The chemical problem at this site is that greasy and charged groups lie side by side. Proline, valine, methionine and phenylalanine side chains form a nonpolar patch on the target's strands, while nearby loops carry several acids. A binder has to cover the patch while leaving the polar groups with partners or access to water.

The target is complement C1q tumor necrosis factor-related protein 2 from Aspidochirotida, possibly a single domain of it: MSVMGLFGNRKVHFSVAMTGKLEGRETSQPIRFDKVFSREPEELFSVEEKSSEFVCPRPGAYYFTFSIRADQGKSASVQLVKNQTPQVMNFVDLNDNNTGVSTQTVILDLQAGDKVWLRLDGGLDYGLRSHPLSPMITFTGISL

The starting design is a helical minibinder of 90 residues: MDKLSLVVEAYISGQITFAELVAFSEALQEYLRETYGSERAREAIRAANRYVPYAFLTRYHAGDPEERERYYRAALRYRRRFLEAYRRLQ

Predicted structure:
């Protein structure tokens, strides 16, 4: 076992938001984040490039939670994806109580370099709407 | 039973993964767009798309019979809408 293995257990986290809106397309598209609530280390999730993904820095179990809100007159179907494989979804139908926030949570076992990200599913009747002062589209991850 | 319904029921019963269900649904939606055009196939595409999240919720709530049944009934409504819309395309 290398000396690097002894020091590679440092806890990391991020908590980010999208503050605007995202209109659905015929095909899926990543959700990009433009606000940071918290992150450690600082470079973990860059919003300056409107990043769409968490890149796992070390192997381990990670806790993720994400919140969504459908746009006015729209539904929302958001999947959390590991690399290219969808893991779970968060769904709000137009005709259900879609004025509030819907939240989904998952724990994933990850390897270094694994990417975890959110995508809005394909569908022209899908859309997301957040708020710059009270963000409703959030994505949070923490190493366990 | 049509192929979409068979795949969805296989998902709900635990025989296939969520990723496999999503892959089939996306391929079906693309097939419908390419074969019939987006406007003409819109209702069939929407129904196939909506069947997936309700199938997910049905399996997700397997430990809560009342919630499972609620989502399963919703899934079956989208199954019916898909079959009707698809029949009109043929």

All structures and binding outcomes here come from computation, and none has been measured. Each variant adds one mutation to the best design so far, and only improvements are carried forward.

## Variant 1: position 46

If you mutate the binder's arginine 46 to asparagine, predicted binding drops sharply. Arg46, on helix 3, forms a salt bridge with the target's Asp125. Asparagine is shorter and neutral, so losing that charge pairing may be the cause, though the variant has no reliable bound structure to inspect.

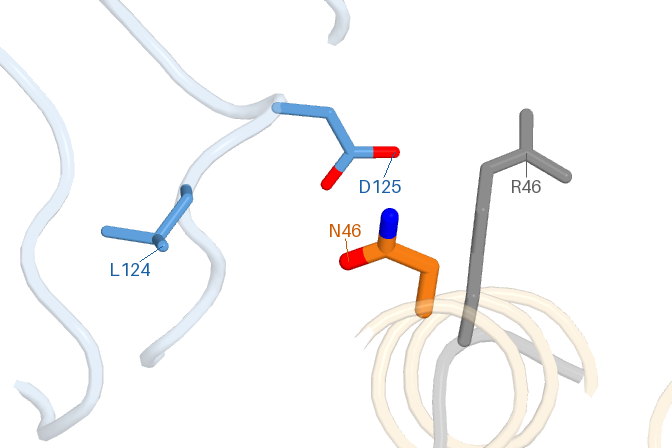
Arginine 46 to asparagine beside the target's Leu124 and Asp125, with the old side chain gray, the new one orange and target residues blue. Here and below, any dashes link polar atoms that lie close in one sampled model; some don't hold up in repeat predictions, and the text doesn't count them.

## Variant 2: position 78

Swapped into the starting design, tyrosine 78 to arginine greatly impairs predicted binding. Tyr78, on helix 4, only grazes the target's Asp93. Arginine might seem a natural partner for that acid, yet the variant finds no convincing placement. So faint an original contact does not explain the loss.

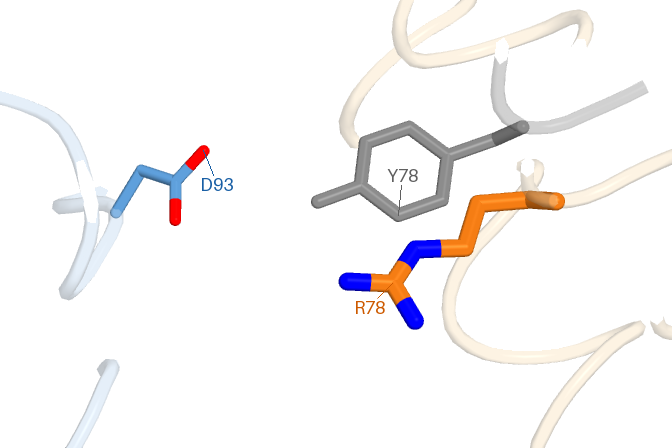
Tyrosine 78 to arginine near the target's Asp93.

## Variant 3: position 18

The binder is changed from phenylalanine 18 to tyrosine, and a severe loss of binding is predicted. Phe18, on helix 2, lies against the target's Pro86, Gln87, Val88 and Met89. With tyrosine, the complex cannot be modelled with confidence. The added hydroxyl may lack room, or be buried without a hydrogen-bonding partner.

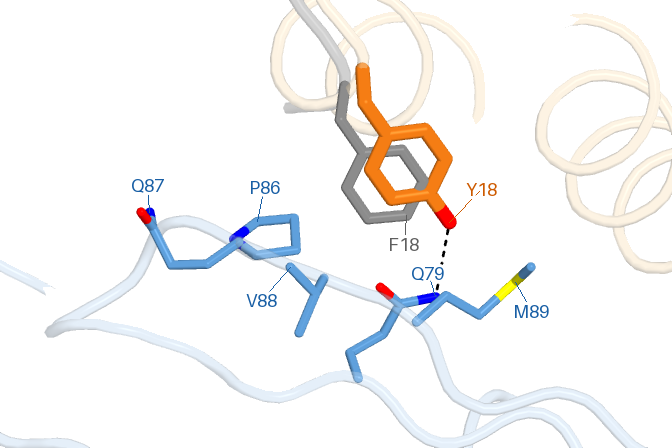
Phenylalanine 18 to tyrosine among the target's Gln79, Pro86, Gln87, Val88 and Met89.

## Variant 4: position 53

If we mutate proline 53 to phenylalanine, we see much looser binding in the prediction. Pro53, on helix 3, nestles against the target's Met89 and Phe91. Phenylalanine is also nonpolar, but the variant has no dependable binding position, which suggests that the space is too small for its ring.

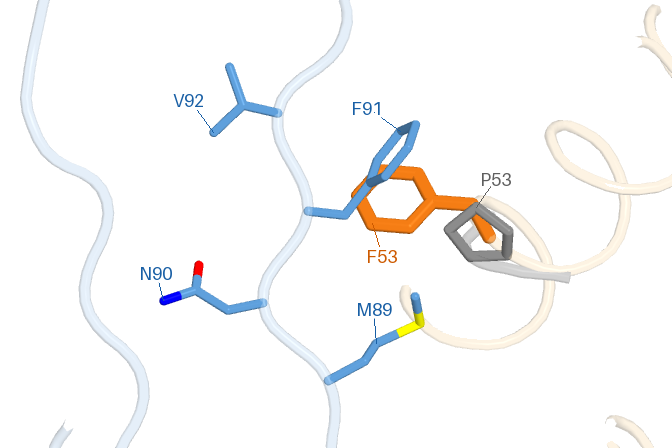
Proline 53 to phenylalanine, laid onto the earlier design's pose, with the target's Met89, Asn90, Phe91 and Val92.

## Variant 5: position 19

Given alanine 19 to serine, the variant is expected to bind far more weakly than the starting design. Ala19, on helix 2, rests on the target's Pro86, whereas the serine variant's placement is uncertain. A hydroxyl probably suits that nonpolar ring poorly, and serine also favors helices less than alanine does.

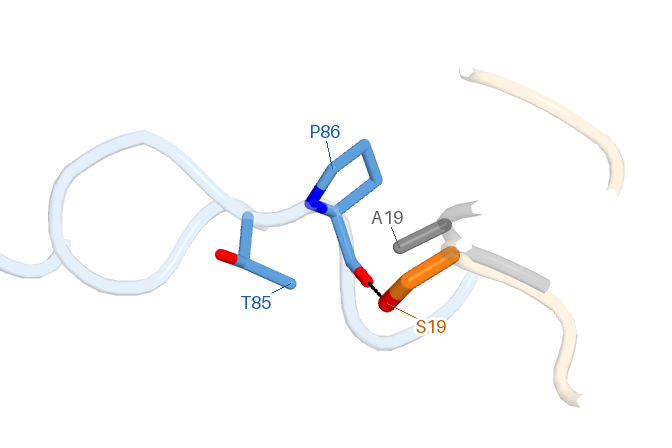
Alanine 19 to serine beside the target's Thr85 and Pro86.

## Variant 6: position 50

If you mutate arginine 50 to histidine, predicted binding goes up. Arg50, on helix 3, hydrogen bonds to the target's Ser75 and Tyr126, leans on Phe91 and Tyr126, and pairs with Asp125. His50 keeps only the Ser75 bond and the Phe91 packing.

Elsewhere, the binder's Arg42 now pairs with the target's Asp125, and Arg46 packs against that acid. The binder's Arg33 gains a salt bridge to the target's Glu26, while its Ala19 leaves Pro86 and its Asn49 loses a hydrogen bond to Tyr126. The compact ring may let the helices settle more comfortably. This variant becomes the best design so far.

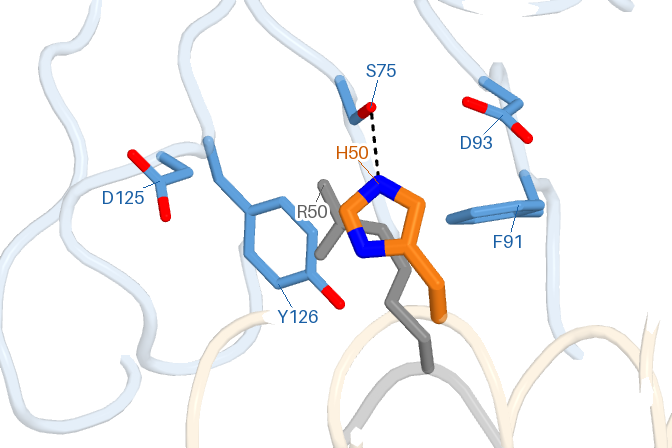
Arginine 50 to histidine with the target's Ser75, Phe91, Asp93, Asp125 and Tyr126.

## Variant 7: position 57

Introduced into the best design so far, leucine 57 to phenylalanine impairs predicted binding. Leu57, on helix 3, just brushes the target's Phe91, while Phe57 packs against it. The added contact does not explain the decline, though the larger ring may strain its surroundings. Leucine stays.

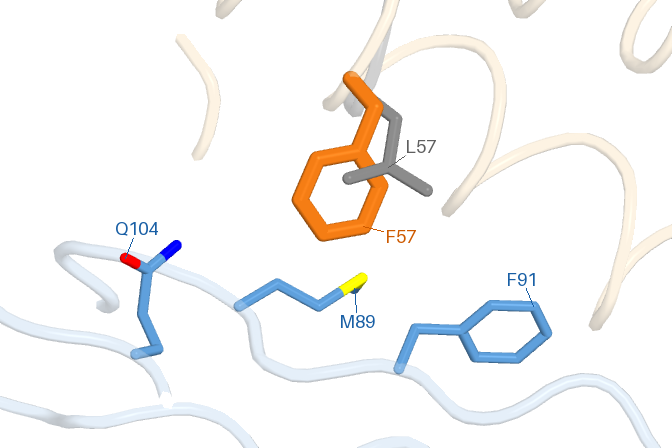
Leucine 57 to phenylalanine near the target's Met89, Phe91 and Gln104.

## Variant 8: position 26

The binder is changed from glutamate 26 to tryptophan, and what follows is a large predicted impairment. This helix 2 glutamate forms a salt bridge with the target's Arg119. Tryptophan removes the charge and adds bulk, and no trustworthy complex emerges. Either change could be responsible.

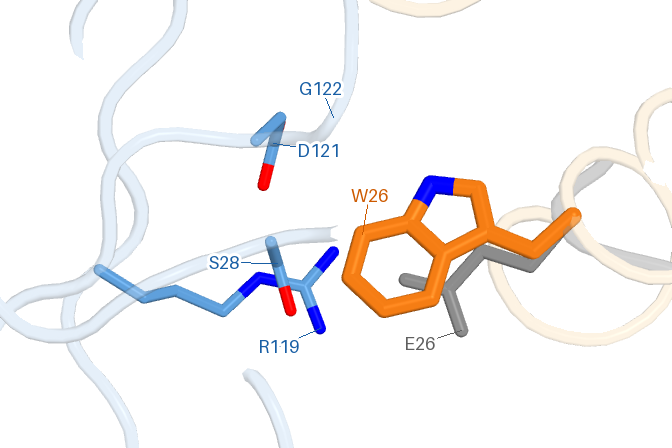
The binder's glutamate 26 to tryptophan, laid onto the earlier design's pose, with the target's Ser28, Arg119, Asp121 and Gly122.

## Variant 9: position 67

If we mutate glutamate 67 to leucine, we see tighter predicted binding. Neither side chain at this helix 4 position makes lasting contact with the target, although the binder's Ala19 returns to the target's Pro86. The effect is presumably indirect, perhaps through the binder's own fold or net charge. Leu67 joins His50 in the best design so far.

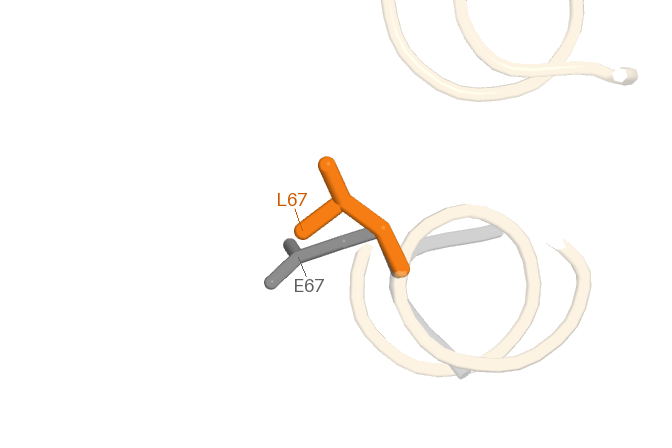
Glutamate 67 to leucine, with no target residue close enough to be drawn.

## Variant 10: position 46

Given arginine 46 to asparagine, this variant is expected to surpass the best design so far in binding. Arg46 now merely packs against the target's Asp125, and Asn46 does the same. The binder's Tyr54 loses a hydrogen bond to the target's Asp96, so the contacts do not account for the gain.

The same mutation fares very badly in variant 1, where it removes a salt bridge. Here the binder's Arg42 supplies that pairing, plausibly making Arg46 dispensable. A mutation's value can depend on the rest of the sequence. Asn46 is carried forward.

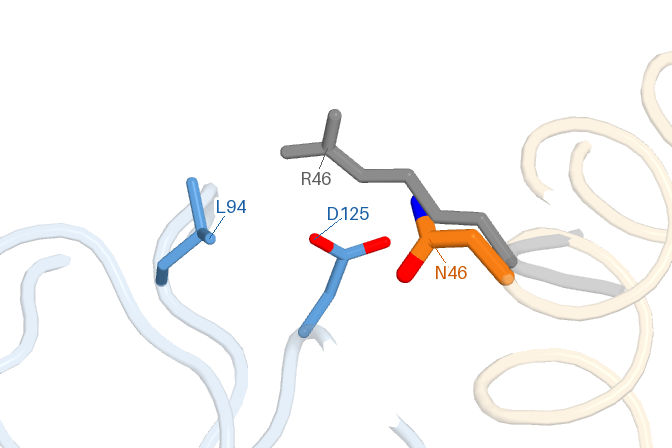
Arginine 46 to asparagine beside the target's Leu94 and Asp125.

## Variant 11: position 53

If you mutate proline 53 to lysine, predicted binding falls steeply. Proline's fit against the target's Met89 and Phe91 gives way to an unresolved arrangement. Lysine brings charge to a greasy spot, but since neutral phenylalanine also fares badly, size or the loss of proline's backbone shape may be the shared problem.

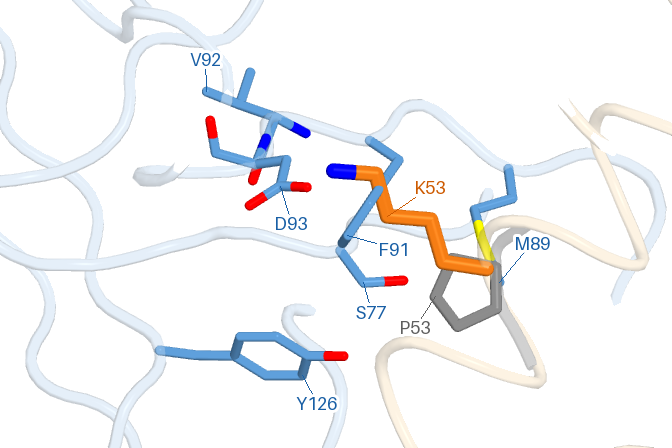
Proline 53 to lysine, laid onto the earlier design's pose, with the target's Ser77, Met89, Phe91, Val92, Asp93 and Tyr126.

## Variant 12: position 50

Swapped into the best design so far, histidine 50 to arginine greatly weakens predicted binding. Arginine regains its salt bridge with the target's Asp125 but gives up histidine's contacts with Ser75 and Phe91. The binder's Phe18 also slips off the target's Gln87 and Val88, and its Val22 off Gln79. The salt bridge seems to come at the cost of packing elsewhere. As in variant 1, Arg50 alongside Asn46 fares poorly, and His50 stays.

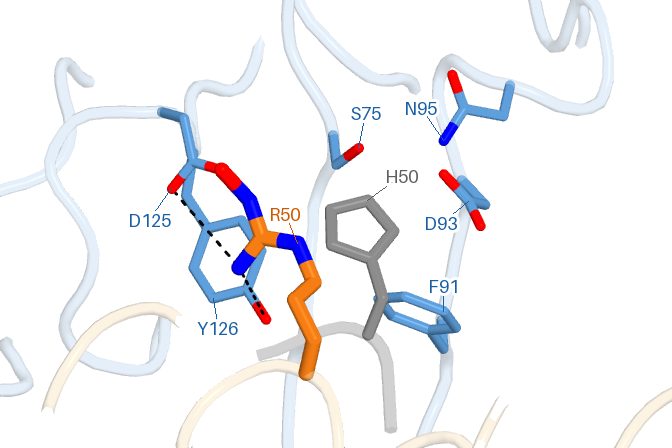
Histidine 50 to arginine with the target's Ser75, Phe91, Asp93, Asn95, Asp125 and Tyr126.

## Variant 13: position 56

The binder is changed from phenylalanine 56 to tyrosine, with essentially no net effect on predicted binding. Both rings at this helix 3 position cover the target's Val88 and Met89, and tyrosine adds a hydrogen bond to the Met89 backbone. That bond may only repay the cost of taking the hydroxyl out of water. Phe56 is retained.

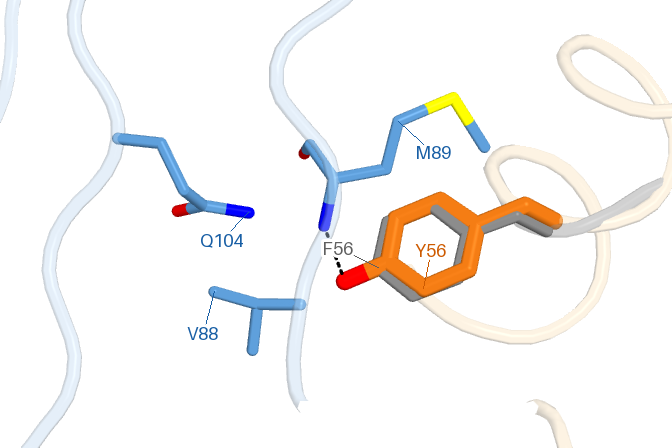
Phenylalanine 56 to tyrosine with the target's Val88, Met89 and Gln104.

## Variant 14: position 53

If we mutate proline 53 to tryptophan, we see far looser computed binding. The largest side chain replaces the small ring that sits on the target's Met89 and Phe91, and the binder again lacks a credible placement. Aromatic and charged replacements alike point to a tight space, although nothing small is tested.

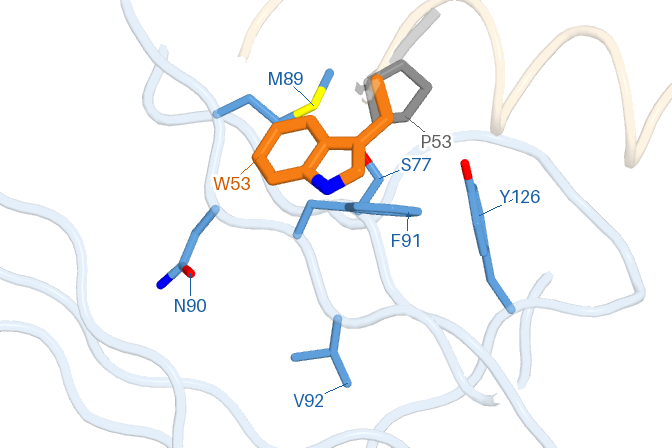
Proline 53 to tryptophan, laid onto the earlier design's pose, with the target's Ser77, Met89, Asn90, Phe91, Val92 and Tyr126.

## Variant 15: position 56

Given phenylalanine 56 to isoleucine, the variant is expected to fall short of the best design so far in binding. Ile56 reaches the target's Met89 but no longer Val88. The binder's Leu57 picks up contact with Met89, while its Val22 leaves the target's Gln79 and its Tyr60 loses a hydrogen bond to Gln104. With phenylalanine and tyrosine about equal, this position appears to need a broad aromatic ring.

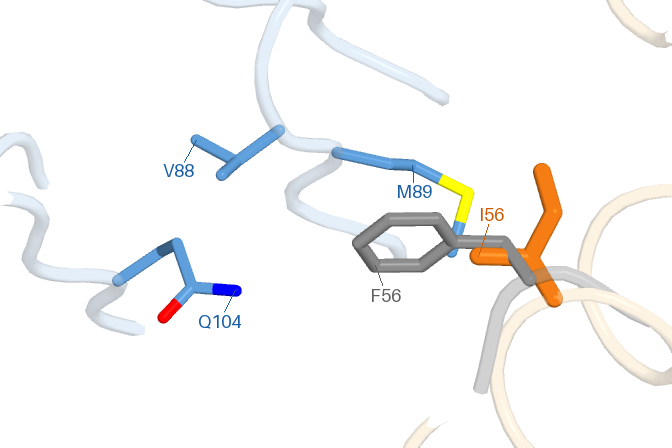
Phenylalanine 56 to isoleucine with the target's Val88, Met89 and Gln104.

## Variant 16: position 60

If you mutate tyrosine 60 to glycine, predicted binding goes down. Tyr60, on helix 3, hydrogen bonds to the target's Gln104, while glycine makes no stable contact. The lost bond is a likely cause, and glycine may also loosen the helix. Tyrosine stays.

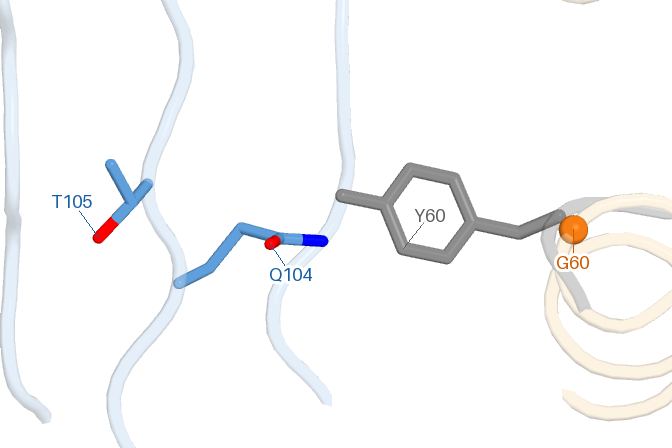
Tyrosine 60 to glycine near the target's Gln104 and Thr105.

## What this target wants

The best design overall is variant 10, which combines arginine 50 to histidine, glutamate 67 to leucine and arginine 46 to asparagine. It has a confidently modelled interface and is predicted to bind far better than the starting design.

Its sequence is: MDKLSLVVEAYISGQITFAELVAFSEALQEYLRETYGSERAREAINAANHYVPYAFLTRYHAGDPELRERYYRAALRYRRRFLEAYRRLQ

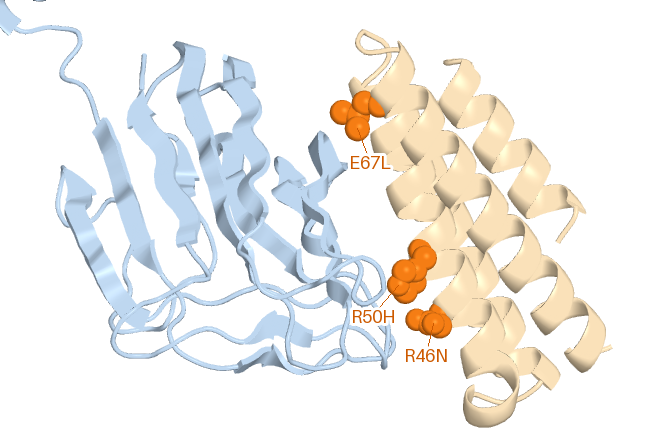
The whole final complex, with the target pale blue, the binder pale orange and the side chains that differ from the start as orange spheres.

The predictions favor closely fitted, largely nonpolar cover for the target's stretch from Pro86 to Phe91. On the binder, that means phenylalanine at 18, alanine at 19, proline at 53 and an aromatic ring at 56. Histidine is preferred at 50, where it meets the target's Ser75 and Phe91.

Around this patch, they favor complementary polar groups. The binder's Glu26 pairs with the target's Arg119, its Tyr60 bonds to Gln104, and its Tyr78 bonds to Asp93 and Asn95 in the final model. The binder's Arg33 and Arg42, neither tested by mutation, pair with the target's Glu26 and Asp125. With His50 and Leu67 present, asparagine is favored at 46.

The predictions argue against added hydroxyls at binder positions 18 and 19, large side chains at 53, phenylalanine at 57 and arginine at 78. They also disfavor removing the acid at 26 or the rings at 56 and 60. An extra contact is not enough to justify a mutation: the computed gains here come with the rest of the interface staying well seated.